Client: My target is prefoldin subunit 5 from a flatworm: MTSDTVNISDLSIPQLQELTRQYEQKIQLITASVQQLKALQGQFASSKSCLKEFTPESQNGDILVPLTSTLCVPGKLTDTAHVIVDVGTGYYSEMTIEQAEEHFNRRIEYIDKHIQEIAPVLEEKSQIHRSVSAVLEAKVQEFMRSRAAASS

My starting design is an 84-residue minibinder: SAEEFVEAVEEAIETGLSEENIEKVAEKGEELLEELREGKHGDVRELLENAGEKAREALRNADDDKKWYAAPLYAAVVQIQMQQ

Modelled complex:
Amino acid sequence: MTSDTVNISDLSIPQLQELTRQYEQKIQLITASVQQLKALQGQFASSKSCLKEFTPESQNGDILVPLTSTLCVPGKLTDTAHVIVDVGTGYYSEMTIEQAEEHFNRRIEYIDKHIQEIAPVLEEKSQIHRSVSAVLEAKVQEFMRSRAAASS
Amino acid sequence: SAEEFVEAVEEAIETGLSEENIEKVAEKGEELLEELREGKHGDVRELLENAGEKAREALRNADDDKKWYAAPLYAAVVQIQMQQ
Repeated sequence: MTSDTVNISDLSIPQLQELTRQYEQKIQLITASVQQLKALQGQFASSKSCLKEFTPESQNGDILVPLTSTLCVPGKLTDTAHVIVDVGTGYYSEMTIEQAEEHFNRRIEYIDKHIQEIAPVLEEKSQIHRSVSAVLEAKVQEFMRSRAAASS
Repeated sequence: SAEEFVEAVEEAIETGLSEENIEKVAEKGEELLEELREGKHGDVRELLENAGEKAREALRNADDDKKWYAAPLYAAVVQIQMQQ
């Protein structure tokens, strides 16, 4: 039997507490995976945002070129129409500003598409977790009422 | 290698989606990325796309117990694809 379907209303309070804890832990695993993808997506979005500074008005503008985190040298923007993009695995490609924008957009959209594949699973499991938690809460309240009635 | 990465993905799907198997996929992915930086492989894009489709199908078709780890597996494959 490959399915272990159990009616959650039939579970004991300790069983529901353990199930709730396991769901919380596993939901955090999926959430962490999504956050890692969003962080990578954010890196591409940051690069795309930087492209806005490359205009004809920027040409021959003074810039600071960081050599380390605490040392810069002065430089000039002599070509504002092209950028050099790290396209992965140690390869670089010269692109126009428009080509670079499209490159970063494609990467952002690809990641977003795959986050969208994961999102329904996270929502489905979150709904089940809320249902289990609701049953647990109801059983605890009924147990407390039963004890209060017996004592009176 | 690319073959080892794909085998790790397939093994995780077949034998059990677990934290250990996902970690093995991540390890083989890191090895693959380093080998690609060194120029040791040709174009592996098709191989990685095929692995991604298998992970996507695993996510969509997994029973409830397996879906818990299928999402992190799929995310790991996507991360390797985007760094290639």

How does it sit?

Consultant: All structures and outcomes here are computed predictions, not measurements. The binder lays helix 4 along the target's helices. Near one end, its W68 rests against target K26 and I30. Near the other, its M82 nestles among target L40, F44, R107, Y110 and I111. Helix 3 reaches target E117 from the side.

Client: Rate D to L at position 63 with A to I at position 71: helps, hurts, or neutral?

Consultant: Hurts predicted binding badly, leaving no reliable pose. Binder D63, in a loop, has no steady contact, while A71 fits against target I30 and I118. Isoleucine may be too bulky there, but neither swap is tested alone.

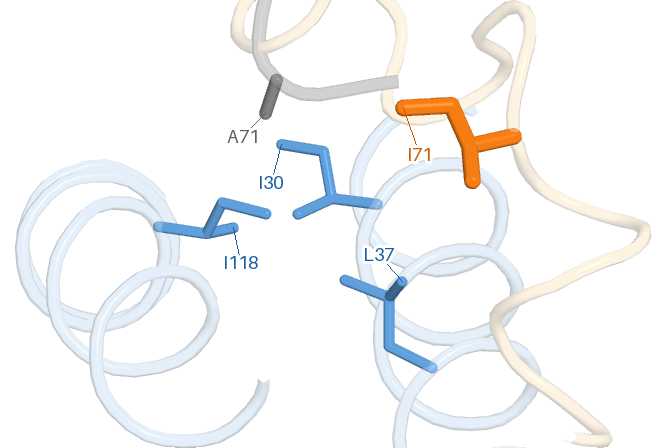
A to I at position 71, overlaid on the earlier pose near target I30, L37 and I118, with the old side chain gray, the new orange and target residues blue. Only one of the repeated predictions is pictured each time, with dashes for its possible hydrogen bonds; only those that persist from model to model count as bonds in the text.

Client: Is binding preserved, improved, or reduced following A to H at position 75 with M to Y at position 82?

Consultant: Greatly reduced in the prediction, with no clear placement. Binder A75 meets target L37, and M82 fills a largely hydrophobic patch. Either new ring could crowd its site.

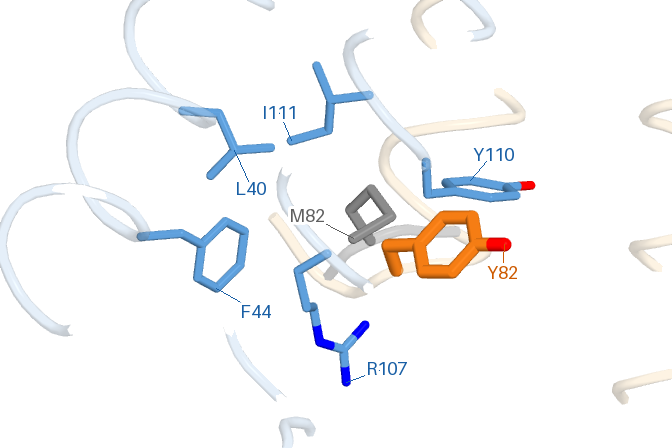
M to Y at position 82, overlaid on the earlier pose near target L40, F44 and Y110.

Client: Does Y to Q at position 69 reduce affinity?

Consultant: Yes, predicted affinity falls sharply. Binder Y69, on helix 4, only grazes target K26, so the contacts don't explain why the variant lacks a dependable pose.

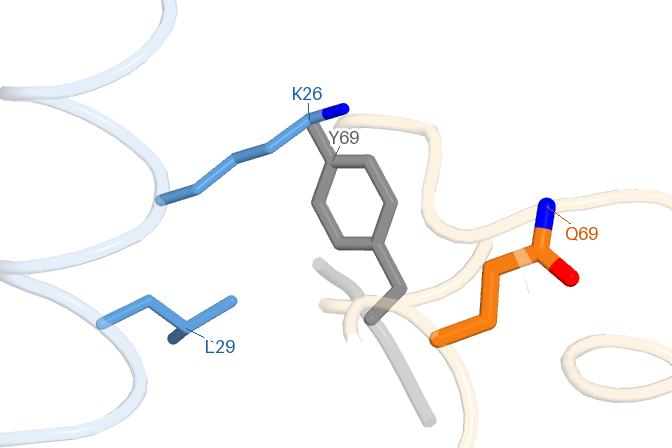
Y to Q at position 69, near target K26 and L29.

Client: For R to N at position 60, which way does any change in binding go?

Consultant: Downward: modelled binding deteriorates, and the pose is uncertain. Binder R60, on helix 3, forms a salt bridge with target E117, which a short, neutral asparagine presumably cannot replace.

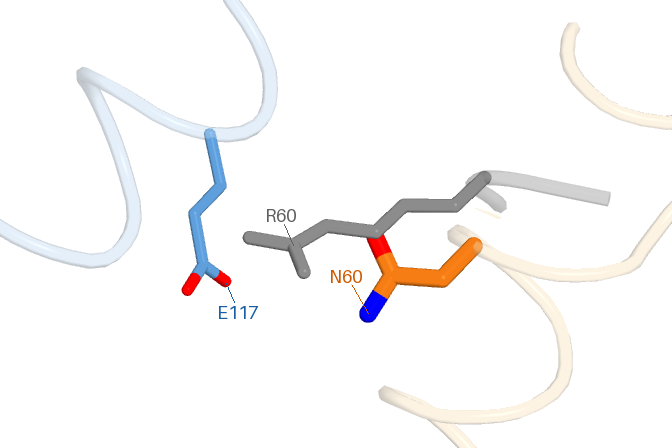
R to N at position 60, near target E117.

Client: How do you rate P to I at position 72?

Consultant: It hurts predicted binding. Binder P72, within helix 4, leans on target L29, while the variant has no convincing pose. Branched isoleucine may need more room than the helices leave.

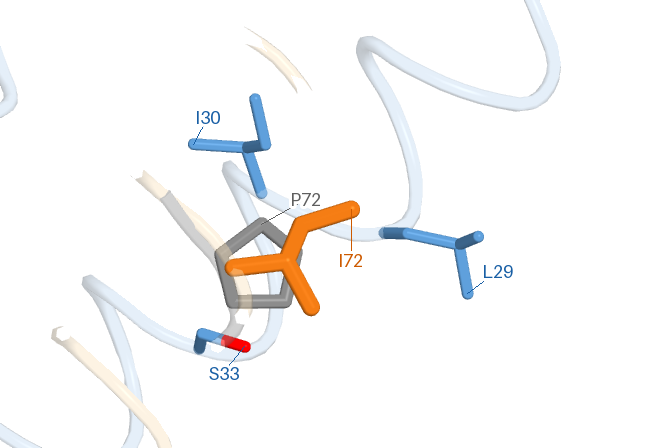
P to I at position 72, near target L29, I30 and S33.

Client: Is binding preserved, improved, or reduced after D to Y at position 64?

Consultant: Much reduced, as computed. Binder D64, in a loop, sits near the like-charged target E124 and makes a backbone hydrogen bond with target K125. Removing the charge sounds attractive, yet tyrosine yields no trustworthy pose. Perhaps aspartate helps shape the loop.

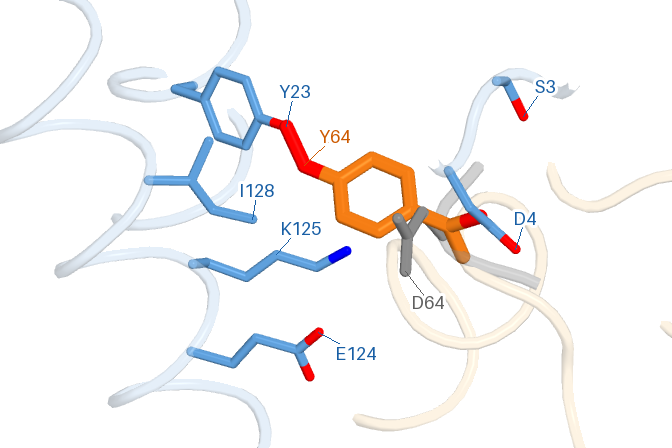
D to Y at position 64, near target E124 and K125.

Client: Does G to K at position 52 with P to A at position 72 reduce affinity?

Consultant: No, it raises predicted affinity greatly, and this becomes the running best. Binder G52, on helix 3, has no steady contact, whereas K52 hydrogen-bonds to target Y110 and lies against H114. Binder A72 keeps the contact with target L29 and probably suits a helix better than proline. Binder E49 and Q83 also pick up target Y110 and L40, respectively. The two swaps' contributions can't be separated.

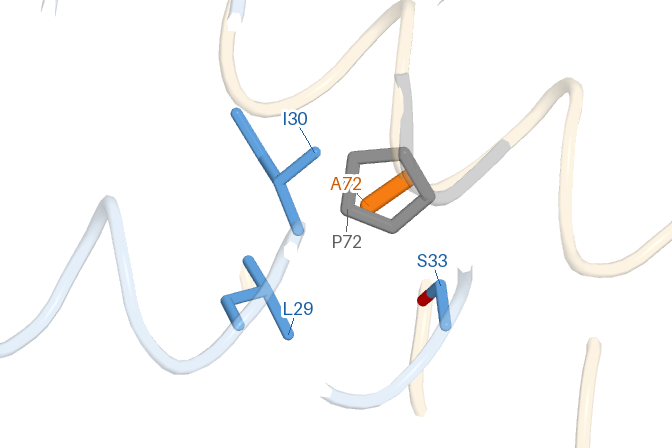
P to A at position 72, near target L29, I30 and S33.

Client: On that running best, which way, if any, does A to V at position 75 move binding?

Consultant: Steeply downward in the prediction. Alanine touches target L37, while valine meets target S33 and I118 instead, and binder Q83 loses target L40. The extra bulk may shift helix 4.

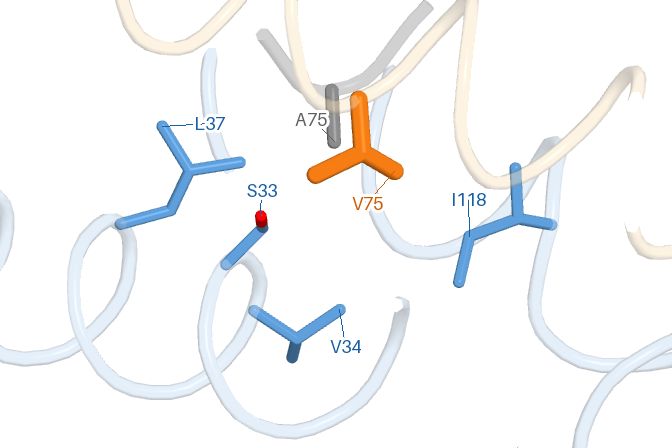
A to V at position 75, near target S33, L37 and I118.

Client: Rate A to K at position 76: helps, hurts, or neutral?

Consultant: Helps predicted binding, and it joins the running best. Alanine at this helix 4 position has no steady partner, but lysine hydrogen-bonds to target Q36, probably thanks to its reach. Binder Q84 also regains a contact with target T89.

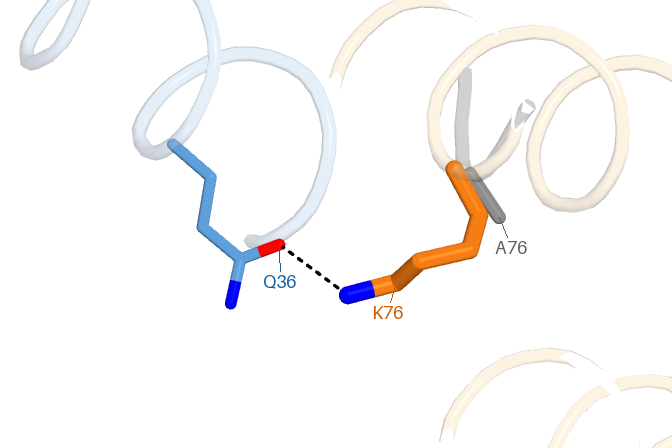
A to K at position 76, near target Q36.

Client: Is binding preserved, improved, or reduced following E to V at position 19?

Consultant: Roughly preserved in the model, and the swap isn't kept. Binder E19, on helix 2, hydrogen-bonds to target Q25, while valine merely brushes Q25 and L29. That bond may be dispensable, or offset by new helix 4 contacts with target S33 and L37.

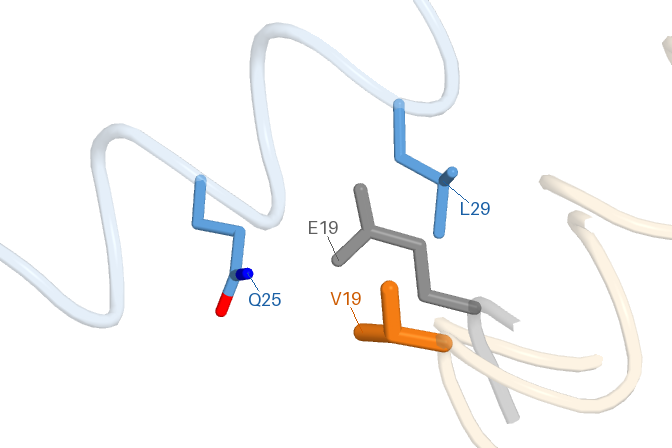
E to V at position 19, near target Q25 and L29.

Client: Does D to Y at position 43 reduce affinity?

Consultant: Yes, expected affinity drops a long way. Binder D43, in a loop, only skims target T89, and tyrosine finds no lasting partner. Binder W68 and A71 actually gain contacts, so the contacts leave this trial unexplained.

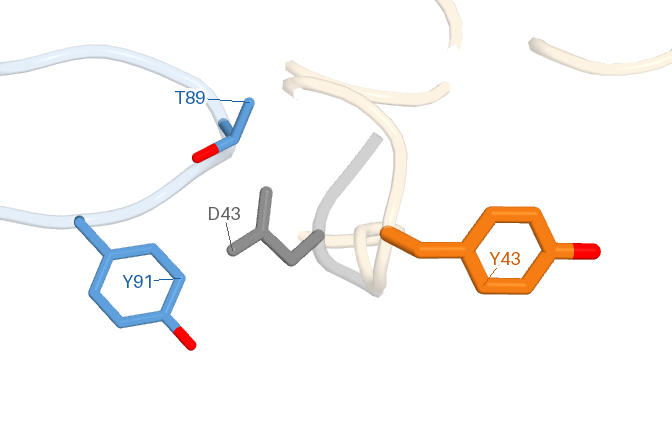
D to Y at position 43, near target T89 and Y91.

Client: For Y to L at position 69, what is the direction of any change?

Consultant: Upward: predicted binding improves, giving a new running best. Tyrosine by now rests on target L29, which leucine scarcely reaches, but binder W68 gains target Q25 and binder A75 gains target L37. Given glutamine's poor showing in the starting design, a hydrophobic residue here may help seat helix 4.

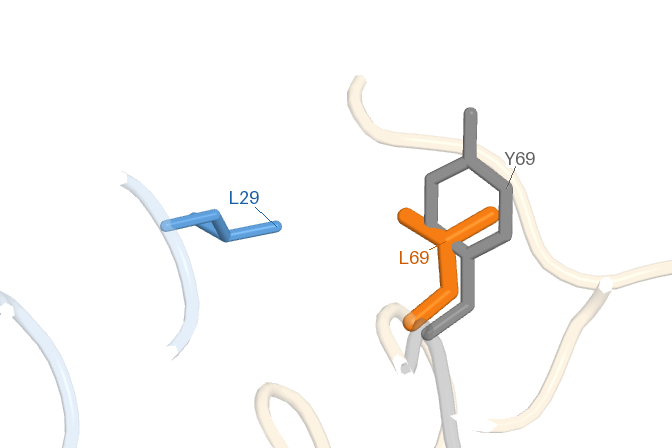
Y to L at position 69, near target L29.

Client: How do you rate M to R at position 82?

Consultant: It hurts modelled binding severely, with no credible pose. Methionine sits against target L40, F44 and I111. Arginine would probably bury a positive charge there, close to target R107.

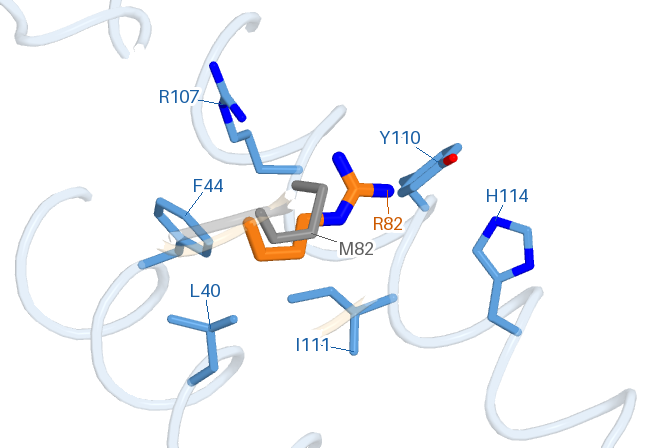
M to R at position 82, overlaid on the earlier pose near target L40, F44, R107 and I111.

Client: Is binding preserved, improved, or reduced after E to F at position 19 with L to P at position 69?

Consultant: Heavily reduced, by prediction. Binder F19 trades the hydrogen bond to target Q25 for packing against K26 and L29. Binder P69 loses leucine's light touch on target L29, and neighboring W68 loses target Q25. Proline may distort helix 4, though this trial doesn't isolate it.

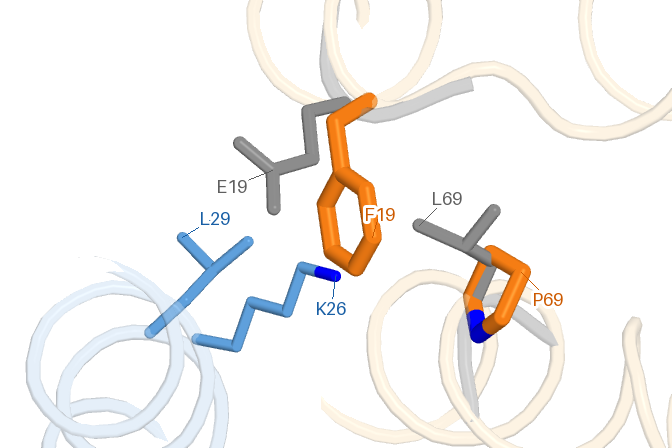
E to F at position 19 and L to P at position 69, near target K26 and L29, with the old binder overlaid on the new pose.

Client: Does W to Y at position 68 reduce affinity?

Consultant: No, predicted affinity stays about the same, and the running best keeps tryptophan. Tyrosine loses target Q25 but still covers K26, L29 and I30, so a smaller aromatic ring seems sufficient.

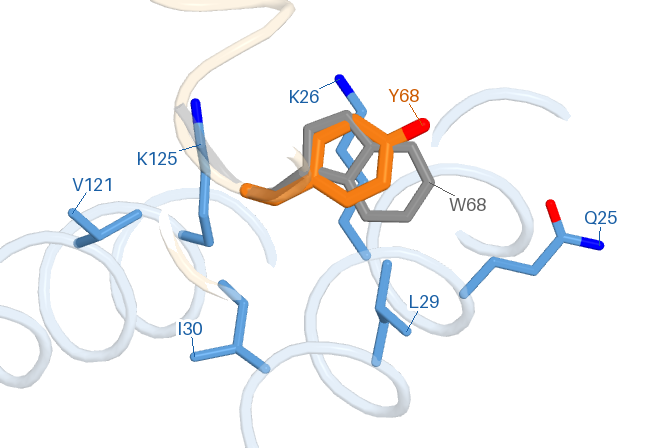
W to Y at position 68, near target Q25, K26, L29 and I30.

Client: For Y to L at position 74 with M to Q at position 82, which way, if any, does binding move?

Consultant: No real change is predicted, and neither swap is kept. Binder L74 retains target I118 but gives up tyrosine's hydrogen bond to target H114 and its packing on H114 and E117. Binder R60 loses its salt bridge too. Binder Q82 leaves target L40 and F44, keeps Y110 and I111, and hydrogen-bonds to R107. Gains and losses may cancel.

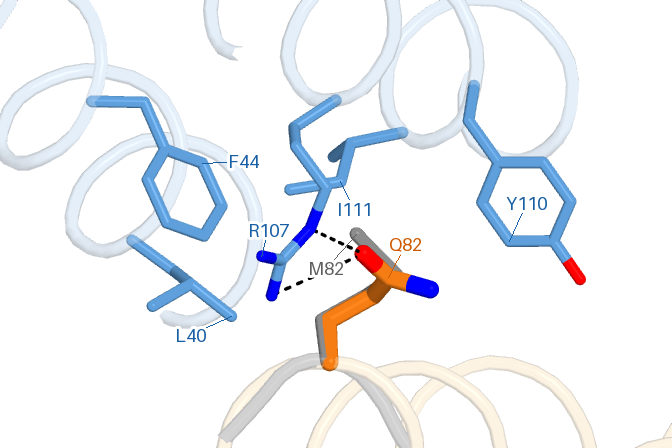
M to Q at position 82, near target L40, F44, R107, Y110 and I111.

Client: Which design ranks highest overall?

Consultant: The one carrying K52, L69, A72 and K76. It has a confidently modelled interface and is predicted to bind far better than the start: SAEEFVEAVEEAIETGLSEENIEKVAEKGEELLEELREGKHGDVRELLENAKEKAREALRNADDDKKWLAAALYAKVVQIQMQQ

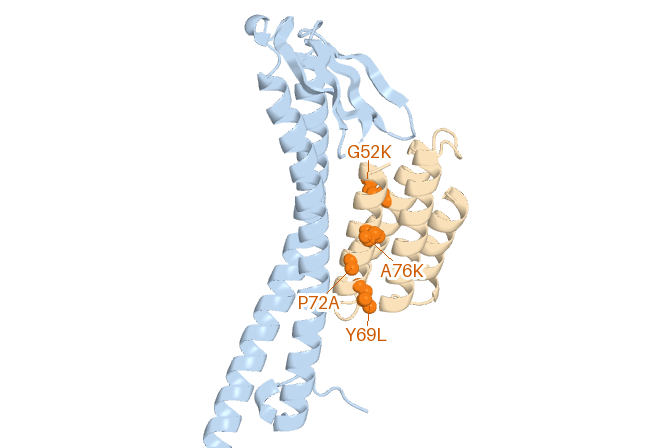
The final complex, with the target pale blue, the binder pale orange and side chains that differ from the start as orange spheres.

Client: What does this target want from a binder?

Consultant: The predictions favor a close-fitting helix 4, with alanines at binder positions 71, 72 and 75 facing target I118, L29 and L37. Around these, they favor an aromatic ring at 68, leucine at 69, and methionine at 82 against target L40 and F44. Glutamine at 82 is tolerated, at least alongside leucine at 74.

Along the flanks, they favor long, positively charged side chains: binder R60 for target E117, binder K76 for target Q36, and binder K52, tested only together with A72, by target H114.

They disfavor bulk at the alanine positions, most clearly 72 and 75, along with arginine at 82, glutamine and possibly proline at 69, and tyrosine in place of the binder's loop residues D43 and D64.